# Reshaping a nanobody against Immunity protein 53

A tryptophan, the only one at the site, lay among arginines and small aliphatic residues on a helix of Immunity protein 53 from Bradyrhizobium. That helix, another near the end of the chain and a tyrosine-bearing loop formed most of the surface facing a 121-residue nanobody. Every structure and binding outcome described here was computed, and none was measured.

Target sequence: MGYADADPPYKLQDVGDVLERLERWYAAQCNGDWEHTYGITIETLDNPGWNFKVELRDTYLSGRTFEEVAEPQSSDHRKFFHCRVKDDVFAGACPPDRLGEVISIFLRGAETRSAEQIEKLAR

Starting nanobody: QVQLVESGGRLVQTGGSLRLSCAASGDILKILATGWFRQAPGKEREFVAAISAFGGSTYYADSVAGRFTISRDNAKNTVALQMNSLKPEDTAIYYCAALVFRRGGSFDPYWGQGTQVTVSS

Folding the sequences together gives this model.
Amino acid sequence: MGYADADPPYKLQDVGDVLERLERWYAAQCNGDWEHTYGITIETLDNPGWNFKVELRDTYLSGRTFEEVAEPQSSDHRKFFHCRVKDDVFAGACPPDRLGEVISIFLRGAETRSAEQIEKLAR
Amino acid sequence: QVQLVESGGRLVQTGGSLRLSCAASGDILKILATGWFRQAPGKEREFVAAISAFGGSTYYADSVAGRFTISRDNAKNTVALQMNSLKPEDTAIYYCAALVFRRGGSFDPYWGQGTQVTVSS
């Protein structure tokens, strides 16, 4: 509940319902094949924190690079934040209060690639 | 399983503006991305702009970047193309297209019927 209380002066397009956007992405991958072999994993970490993984094999995202994001450990409390693609898996790890941000990074990369795919219809 | 209907094409003067709309119906949750294409007489169809179905990320052809804006209205299930600073070379039939991800990694494209845009000098 806490992160949605502030209304900054800029547009909130990218901070909307992250779960709904992830659901829409997942539904679009459900083609009778992919969802029976691959998927999305969200789990807690002992740090504490979150691990978020998406298997990209056999999707339009396979073999594509995402911007690697890594924040150095630099505060009095243990904080970590990194996202990358390795072995056709998008993997993000974050503190307890930043899962939505990790998912948003995944979704922005997926959005960009989906828009690029439609260009190929022109031949 | 997806139907697209374009509207808004008409005759405009050079320098003018026009807004096209593409209404989607049917199996819309399966749509991965929606885009606009155009075809001028005697030319091959070319890509204009695209927007993802699950976010705000957009992609534009170099020839229209900075002049055209694609947007999506989820409540109305429509995708719009705002065209500003129009030139005679923008004259074409404009088509809306949607992609649905299919088994085996391929895509099913769905096309609208097209709407004519004519830019007079």

Numbering runs sequentially along each chain, without an antibody scheme. In the starting model, the nanobody's CDR2 lay against the target's Trp25 and Glu111, while framework and CDR3 side chains covered the target's Ile118 and Leu121. Each mutant was made from the current lead, the best design up to that point, and all replacements were in the nanobody.

## Thr34 to Val, Gly55 to Val and Ser57 to Thr

These replacements gave a worse predicted binder. In CDR1, Val34 only grazed the target's Ile118, as threonine had. In CDR2, Val55 added packing on the target's Leu107 and Glu111, while Thr57 kept serine's hydrogen bonds to Glu111 but not its packing. The neighbouring Phe54 lost the target's Leu107, so the new contact may merely have displaced an old one.

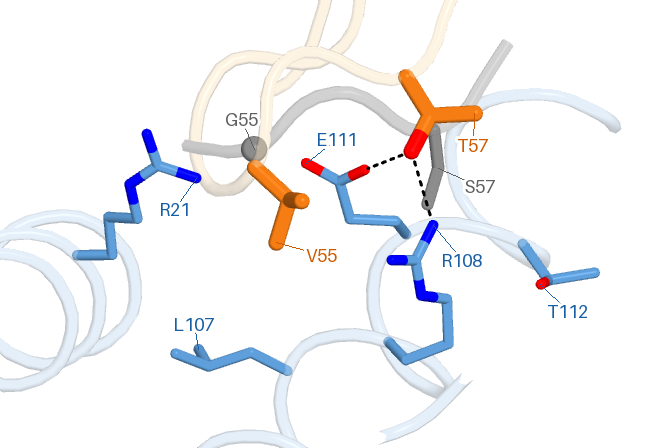
Gly55 to Val and Ser57 to Thr near the target's Leu107 and Glu111, with old side chains gray, new ones orange and target residues blue. In every panel, a dashed line is a polar contact in that particular model; only those that persist from model to model count as bonds in the text.

## Leu32 to Trp

Upon replacement of Leu32 by Trp, the complex was predicted to form less readily. This CDR1 leucine had packed on the target's Ala28 and Tyr60, and the indole also reached Trp25, Gln29 and Ser114. However, the nanobody's Lys30 lost a hydrogen bond and its Phe54 lost packing, suggesting that the larger ring disturbed the surrounding fit.

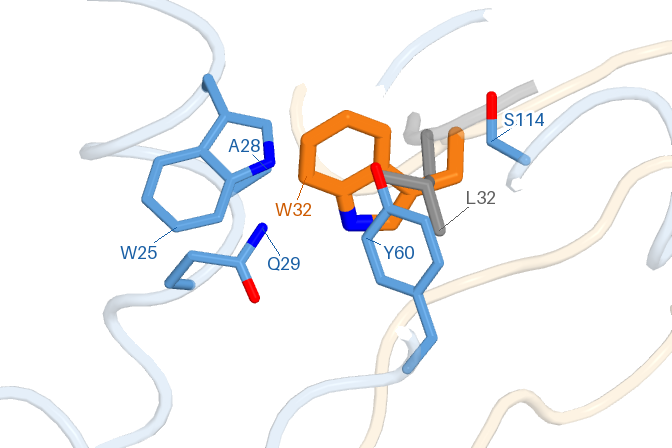
Leu32 to Trp with the target's Trp25, Ala28 and Tyr60.

## Ala50 to Leu, Phe54 to Ile and Leu99 to Met

With these replacements, predicted affinity fell. Phe54 had spread over the target's Arg24, Trp25, Leu107, Ala110 and Glu111, and its backbone had bonded to Arg21. Isoleucine packed only on Arg21 and Trp25, without that bond. Leu50 in CDR2 gained the target's Ile118, and Met99 in CDR3 lost its Gln117. The thinner contact at position 54 was a plausible cause, though not an isolated one.

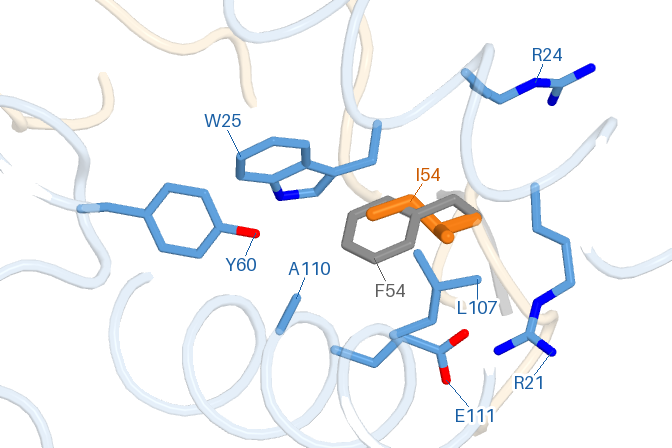
Phe54 to Ile with the target's Arg21, Arg24 and Trp25.

## Ala33 to Ile, Gly55 to Val and Leu99 to Asp

This mutant was flagged for a large predicted loss of affinity. No reliable complex emerged, so there were no new contacts to read. Ala33 in CDR1 had packed on the target's Ser114 and Ile118, and Leu99 on its Gln117, Ile118 and Leu121. Added bulk and a new charge arrived together and could not be judged apart.

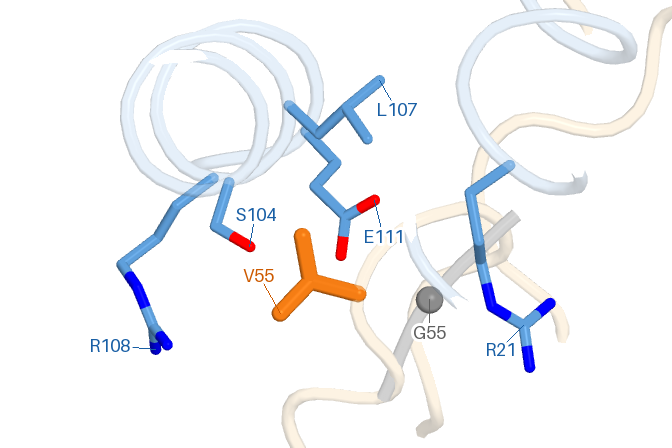
Gly55 to Val with the target's Arg21, Leu107 and Glu111.

## Ser52 to Asn, Tyr59 to Gly and Leu99 to Arg

Compared with the current lead, this combination was predicted to reduce affinity sharply. Its placement on the target was uncertain. In CDR2, Ser52 had touched the target's Glu111, while Tyr59 had packed on Ala115 and both packed on and hydrogen-bonded to Glu119. Removing that ring while putting a long cation beside the target's Ile118 may have undermined the hold on this helix.

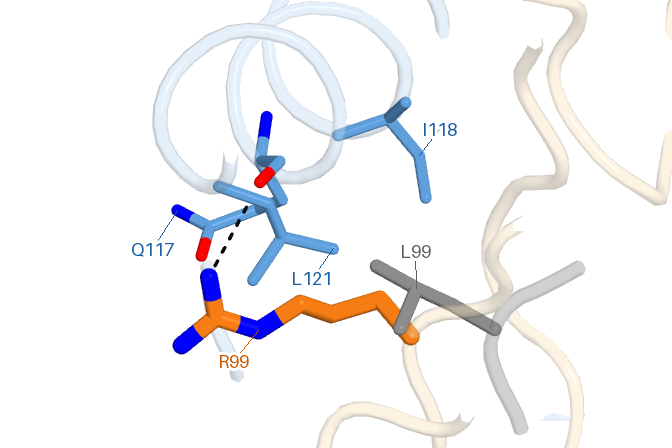
Leu99 to Arg with the target's Gln117, Ile118 and Leu121.

## Phe54 to Arg

Relative to the current lead, Phe54 to Arg weakened the modelled association. Arginine packed only on the target's Arg21 and Arg24, leaving Trp25 and bringing its charge close to that of Arg24. The nanobody's Ser57 also lost its hydrogen bonds to the target's Glu111. Repulsion and lost hydrophobic contact probably both contributed.

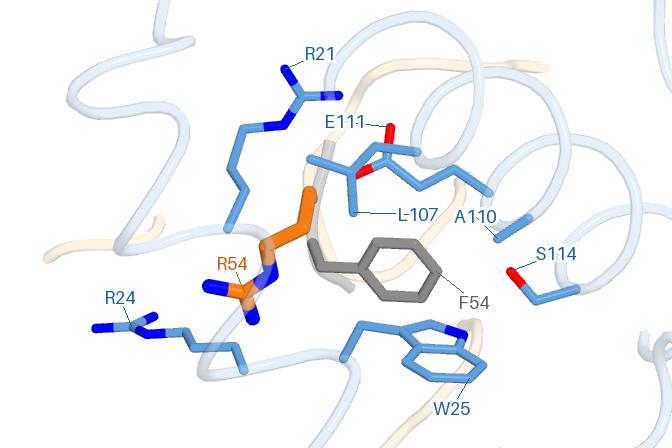
Phe54 to Arg with the target's Arg21, Arg24 and Trp25.

## Ser57 to His

Ser57 to His left predicted binding about the same, and the lead was kept. Histidine still packed on the target's Glu111 but made none of serine's hydrogen bonds, which were apparently dispensable when this ring took their place.

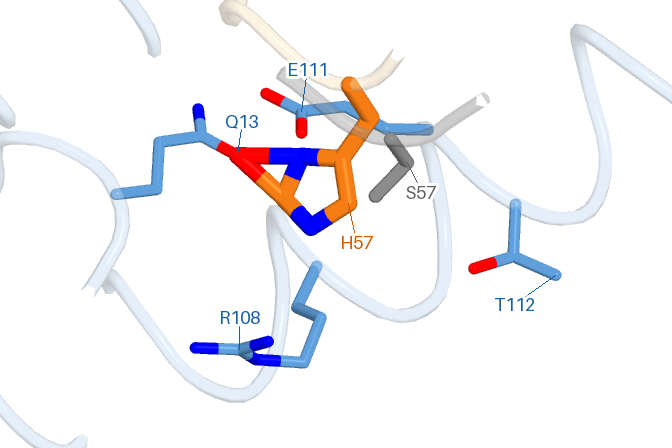
Ser57 to His with the target's Arg108 and Glu111.

## Gly35 to Lys

Upon replacement of Gly35 by Lys, the complex was predicted to form far less readily. The glycine, at the end of CDR1, had lightly brushed the target's Ile118. The mutant had no dependable binding geometry, but a long, charged side chain probably found no room against that hydrophobic patch.

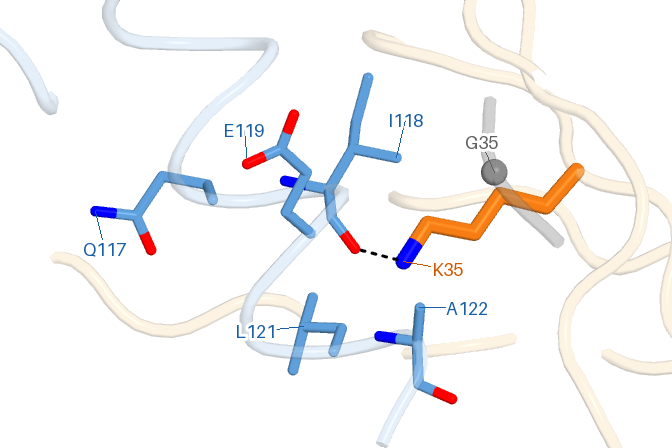
Gly35 to Lys with the target's Ile118 and Leu121.

## Asp108 to Phe

With Asp108 changed to Phe, predicted affinity rose, and this mutant became the current lead. Neither side chain at this CDR3 position touched the target consistently. Elsewhere, the nanobody's Ser52 gained a hydrogen bond to the target's Ser114, and its Gly104 backbone gained one to the target's Asp33. An effect on loop shape was possible, but direct contacts offered no explanation.

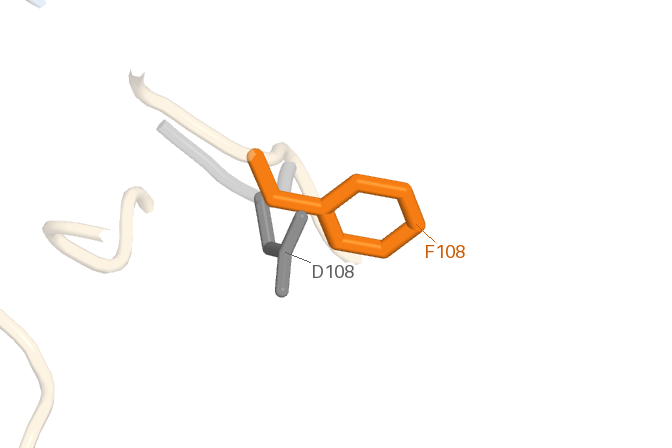
Asp108 to Phe, with no target residue near enough to be drawn.

## Gly55 to Phe

Gly55 to Phe was flagged for a predicted loss of affinity. Where glycine had scarcely met the target, the ring packed on Arg21, Leu107, Arg108 and Glu111. Meanwhile, in the nanobody's CDR1, Leu29 lost the target's Arg24, and Leu32 lost Ala28 and a backbone bond to Ser114. With these neighbours, the ring seemed to gain its contacts at CDR1's expense.

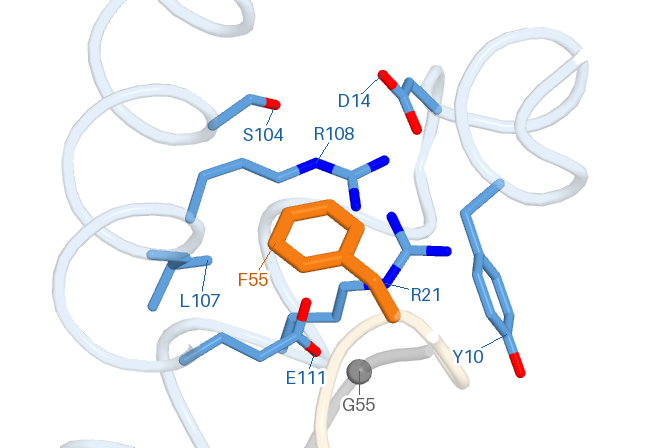
Gly55 to Phe with the target's Arg21, Leu107, Arg108 and Glu111.

## Ala33 to Ile, Phe54 to Leu and Gly55 to Phe

Compared with the current lead, these replacements were predicted to enhance affinity, and all were carried forward. Ile33 added the target's Ala115 to alanine's contacts with Ser114 and Ile118. Leu54 covered less than phenylalanine but kept the target's Arg24, Trp25 and Glu111 and the backbone bond to Arg21. Phe55 packed as it had on its own. Since that replacement had lost ground alone, the smaller neighbour, the fuller Ile33 or both probably made it acceptable.

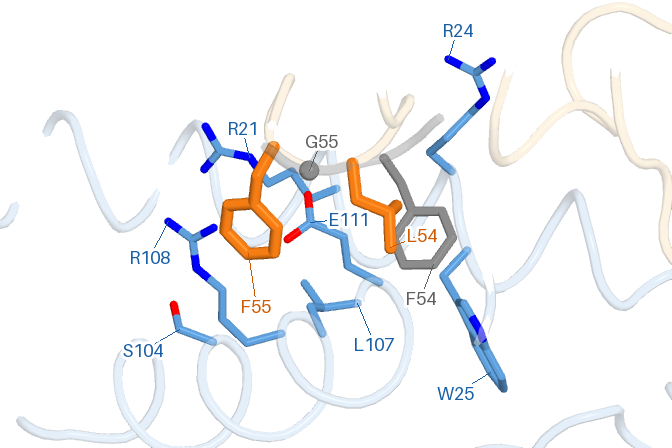
Phe54 to Leu and Gly55 to Phe with the target's Arg21, Trp25, Leu107 and Arg108.

## Leu54 to Phe, Phe101 to Gly and Arg103 to Ser

Relative to the current lead, this set greatly weakened the modelled association. The restored Phe54 kept the target's Arg24 and Trp25 but lost Glu111. In CDR3, Gly101 gave up packing on the target's Gln29, Asn31 and Thr59, and Ser103 touched Asp58 instead of forming arginine's salt bridge with Asp33. Backbone bonds from CDR1 to the target's Arg24 also disappeared. Either the stripped CDR3 or the adjacent rings in CDR2 could have been responsible.

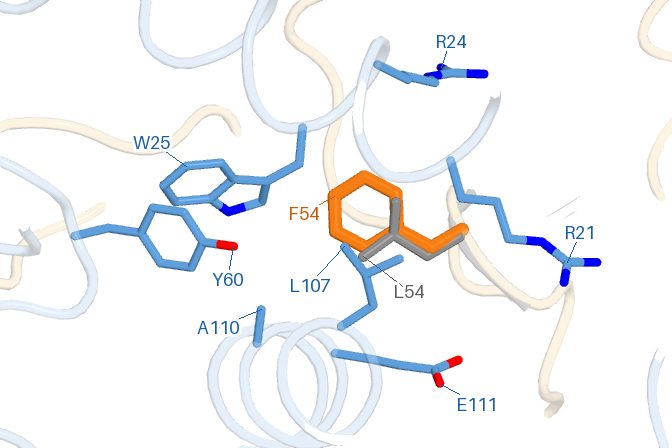
Leu54 to Phe with the target's Arg21, Arg24 and Trp25.

## Ser57 to Thr

Ser57 to Thr gave a worse predicted binder. In this lead, serine hydrogen-bonded to the target's Arg108 and Glu111, whereas threonine only skimmed Glu111. Histidine had been tolerated earlier, so size alone seemed an unlikely cause. Branching close to the backbone may have suited this position poorly.

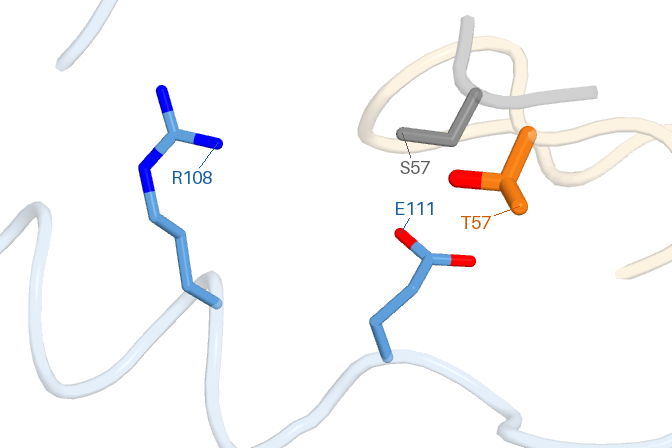
Ser57 to Thr with the target's Arg108 and Glu111.

## Leu54 to Tyr, Tyr59 to Gly and Leu99 to Arg

Upon these replacements, the complex was predicted to form far less readily, and it could not be modelled with confidence. Leu54 had rested on the target's Trp25, Tyr59 on its Ala115, and Leu99 on its Ile118 and Leu121. Gly59 and Arg99 had now appeared together in both such mutants, casting suspicion on the pair without separating them or clearing Tyr54.

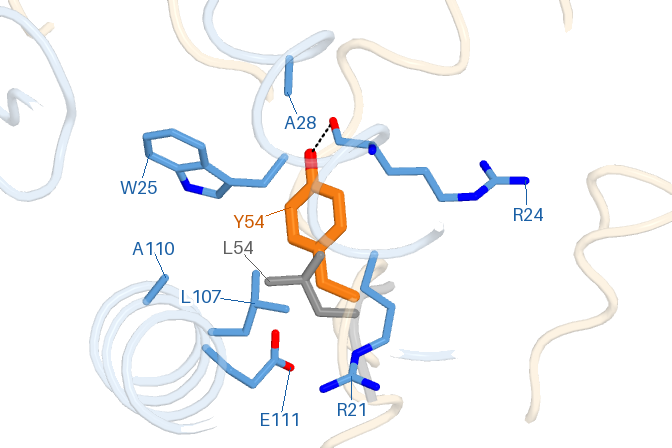
Leu54 to Tyr with the target's Arg24, Trp25 and Leu107.

## Ser52 to Leu, Leu99 to Asp and Phe101 to Met

With these replacements, predicted affinity increased, and the mutant became the current lead. The nanobody shifted on the target. Leu52 traded serine's hydrogen bond to the target's Glu111 for added packing on Ala115. Met101 lay on the target's Trp25, Ala28 and Tyr60, rather than phenylalanine's Gln29, Asn31 and Thr59.

Asp99 made no lasting contact, but framework Phe47 gained the target's Ile118 and Leu121, which Leu99 had covered. Aspartate, earlier part of a much poorer mutant, was perhaps tolerable because the shift let other side chains cover this patch. No single replacement could be credited.

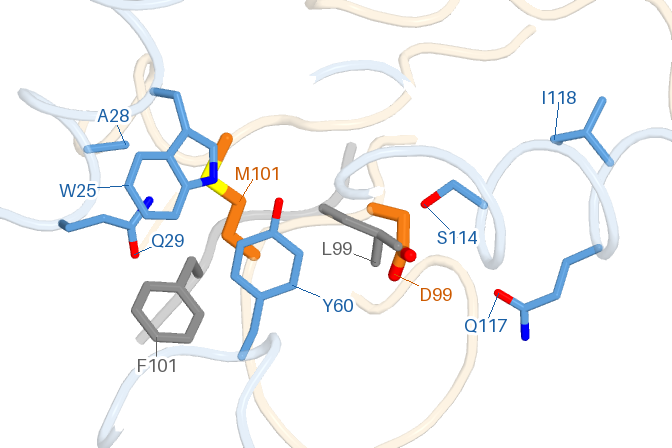
Phe101 to Met and Leu99 to Asp with the target's Trp25, Ala28, Tyr60 and Ile118.

## Arg103 to Lys

Arg103 to Lys was flagged as about neutral for predicted affinity, so arginine stayed. It had packed on the target's Thr59 and Tyr60, whereas lysine hydrogen-bonded to the backbone of Ser62. Either long, basic side chain seemed able to find a partner on this loop.

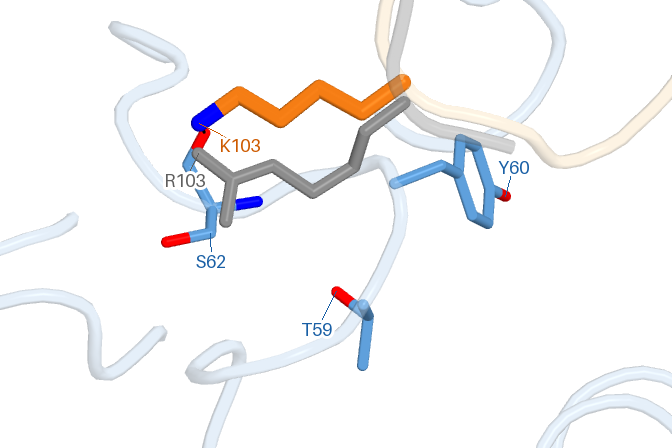
Arg103 to Lys with the target's Thr59, Tyr60 and Ser62.

## Phe55 to Val, Val100 to Thr and Met101 to Phe

Compared with the current lead, this mutant was predicted to have much lower affinity. Val55 kept the target's Arg108 and packed on Glu111, but lost Arg21, Ser104 and Leu107. Phe101 kept the target's Tyr60 and gained Ser114, but left Trp25 and Ala28. Thr100 in CDR3, like valine, offered little contact. Lost hydrophobic packing on both helices was the likeliest explanation.

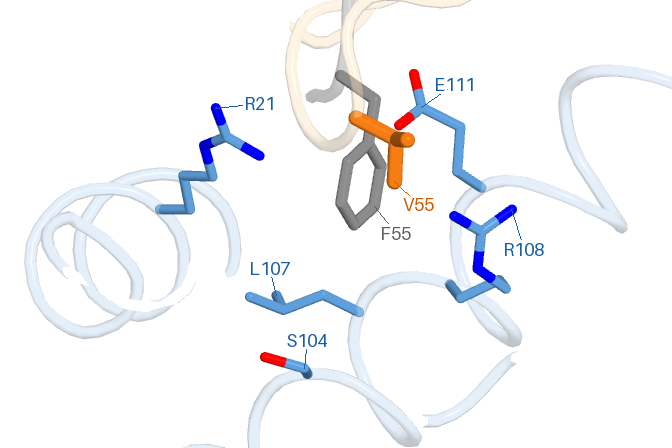
Phe55 to Val with the target's Arg21, Leu107 and Arg108.

## Ile33 to Tyr, Phe55 to Thr and Arg103 to Ser

Relative to the current lead, these replacements greatly weakened the modelled association. Tyr33 kept the target's Ile118 but exchanged Ser114 for Arg113. Thr55 hydrogen-bonded to the target's Arg21 and Glu111 while losing the ring's packing on Arg21, Ser104 and Leu107. Ser103 hardly reached the target's Tyr60, and the nanobody's Leu32 lost it too. The new polar bonds apparently could not repay the lost packing.

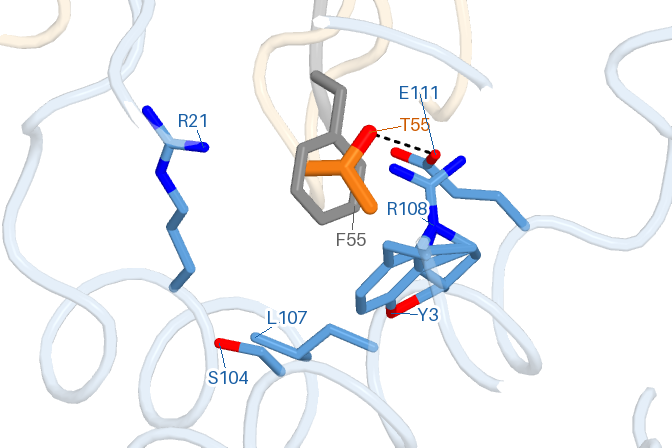
Phe55 to Thr with the target's Arg21, Leu107 and Glu111.

## The final design

The best design carried Ile33, Leu52, Leu54, Phe55, Asp99, Met101 and Phe108. It was predicted to bind far better than the starting nanobody, with a confidently modelled interface.

Final nanobody: QVQLVESGGRLVQTGGSLRLSCAASGDILKILITGWFRQAPGKEREFVAAILALFGSTYYADSVAGRFTISRDNAKNTVALQMNSLKPEDTAIYYCAADVMRRGGSFFPYWGQGTQVTVSS

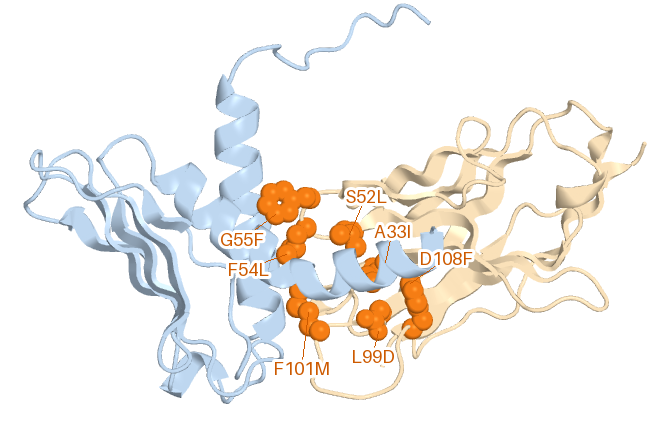
The whole final complex, with the target pale blue, the nanobody pale orange and side chains that differ from the start as orange spheres.

## What this target wants from a binder

The predictions favored hydrophobic cover of the target's Ile118 and Leu121. The nanobody supplied it through Ile33, Phe37, Phe47, Ala50, Tyr59, Phe107 and Phe108, the last of which reached Ile118 in the final arrangement.

Around the target's Arg21, Leu107 and Glu111, the favored combination was leucines at nanobody positions 52 and 54 with phenylalanine at 55, a ring that did not help alone. The target's Trp25, Ala28 and Tyr60 accommodated a flexible methionine at nanobody position 101. Tyr60 also took leucine at 32 and arginine at 103, where lysine served about equally by bonding farther along the loop.

As single replacements, the predictions disfavored lysine at nanobody position 35, arginine at 54, tryptophan at 32 and threonine at 57. Valine or threonine at 55, serine at 103, and glycine at 59 with arginine at 99 appeared only in poorer combinations, so those warnings were less certain. Throughout, the models favored side chains that fitted alongside their neighbours over those that merely touched more of the target.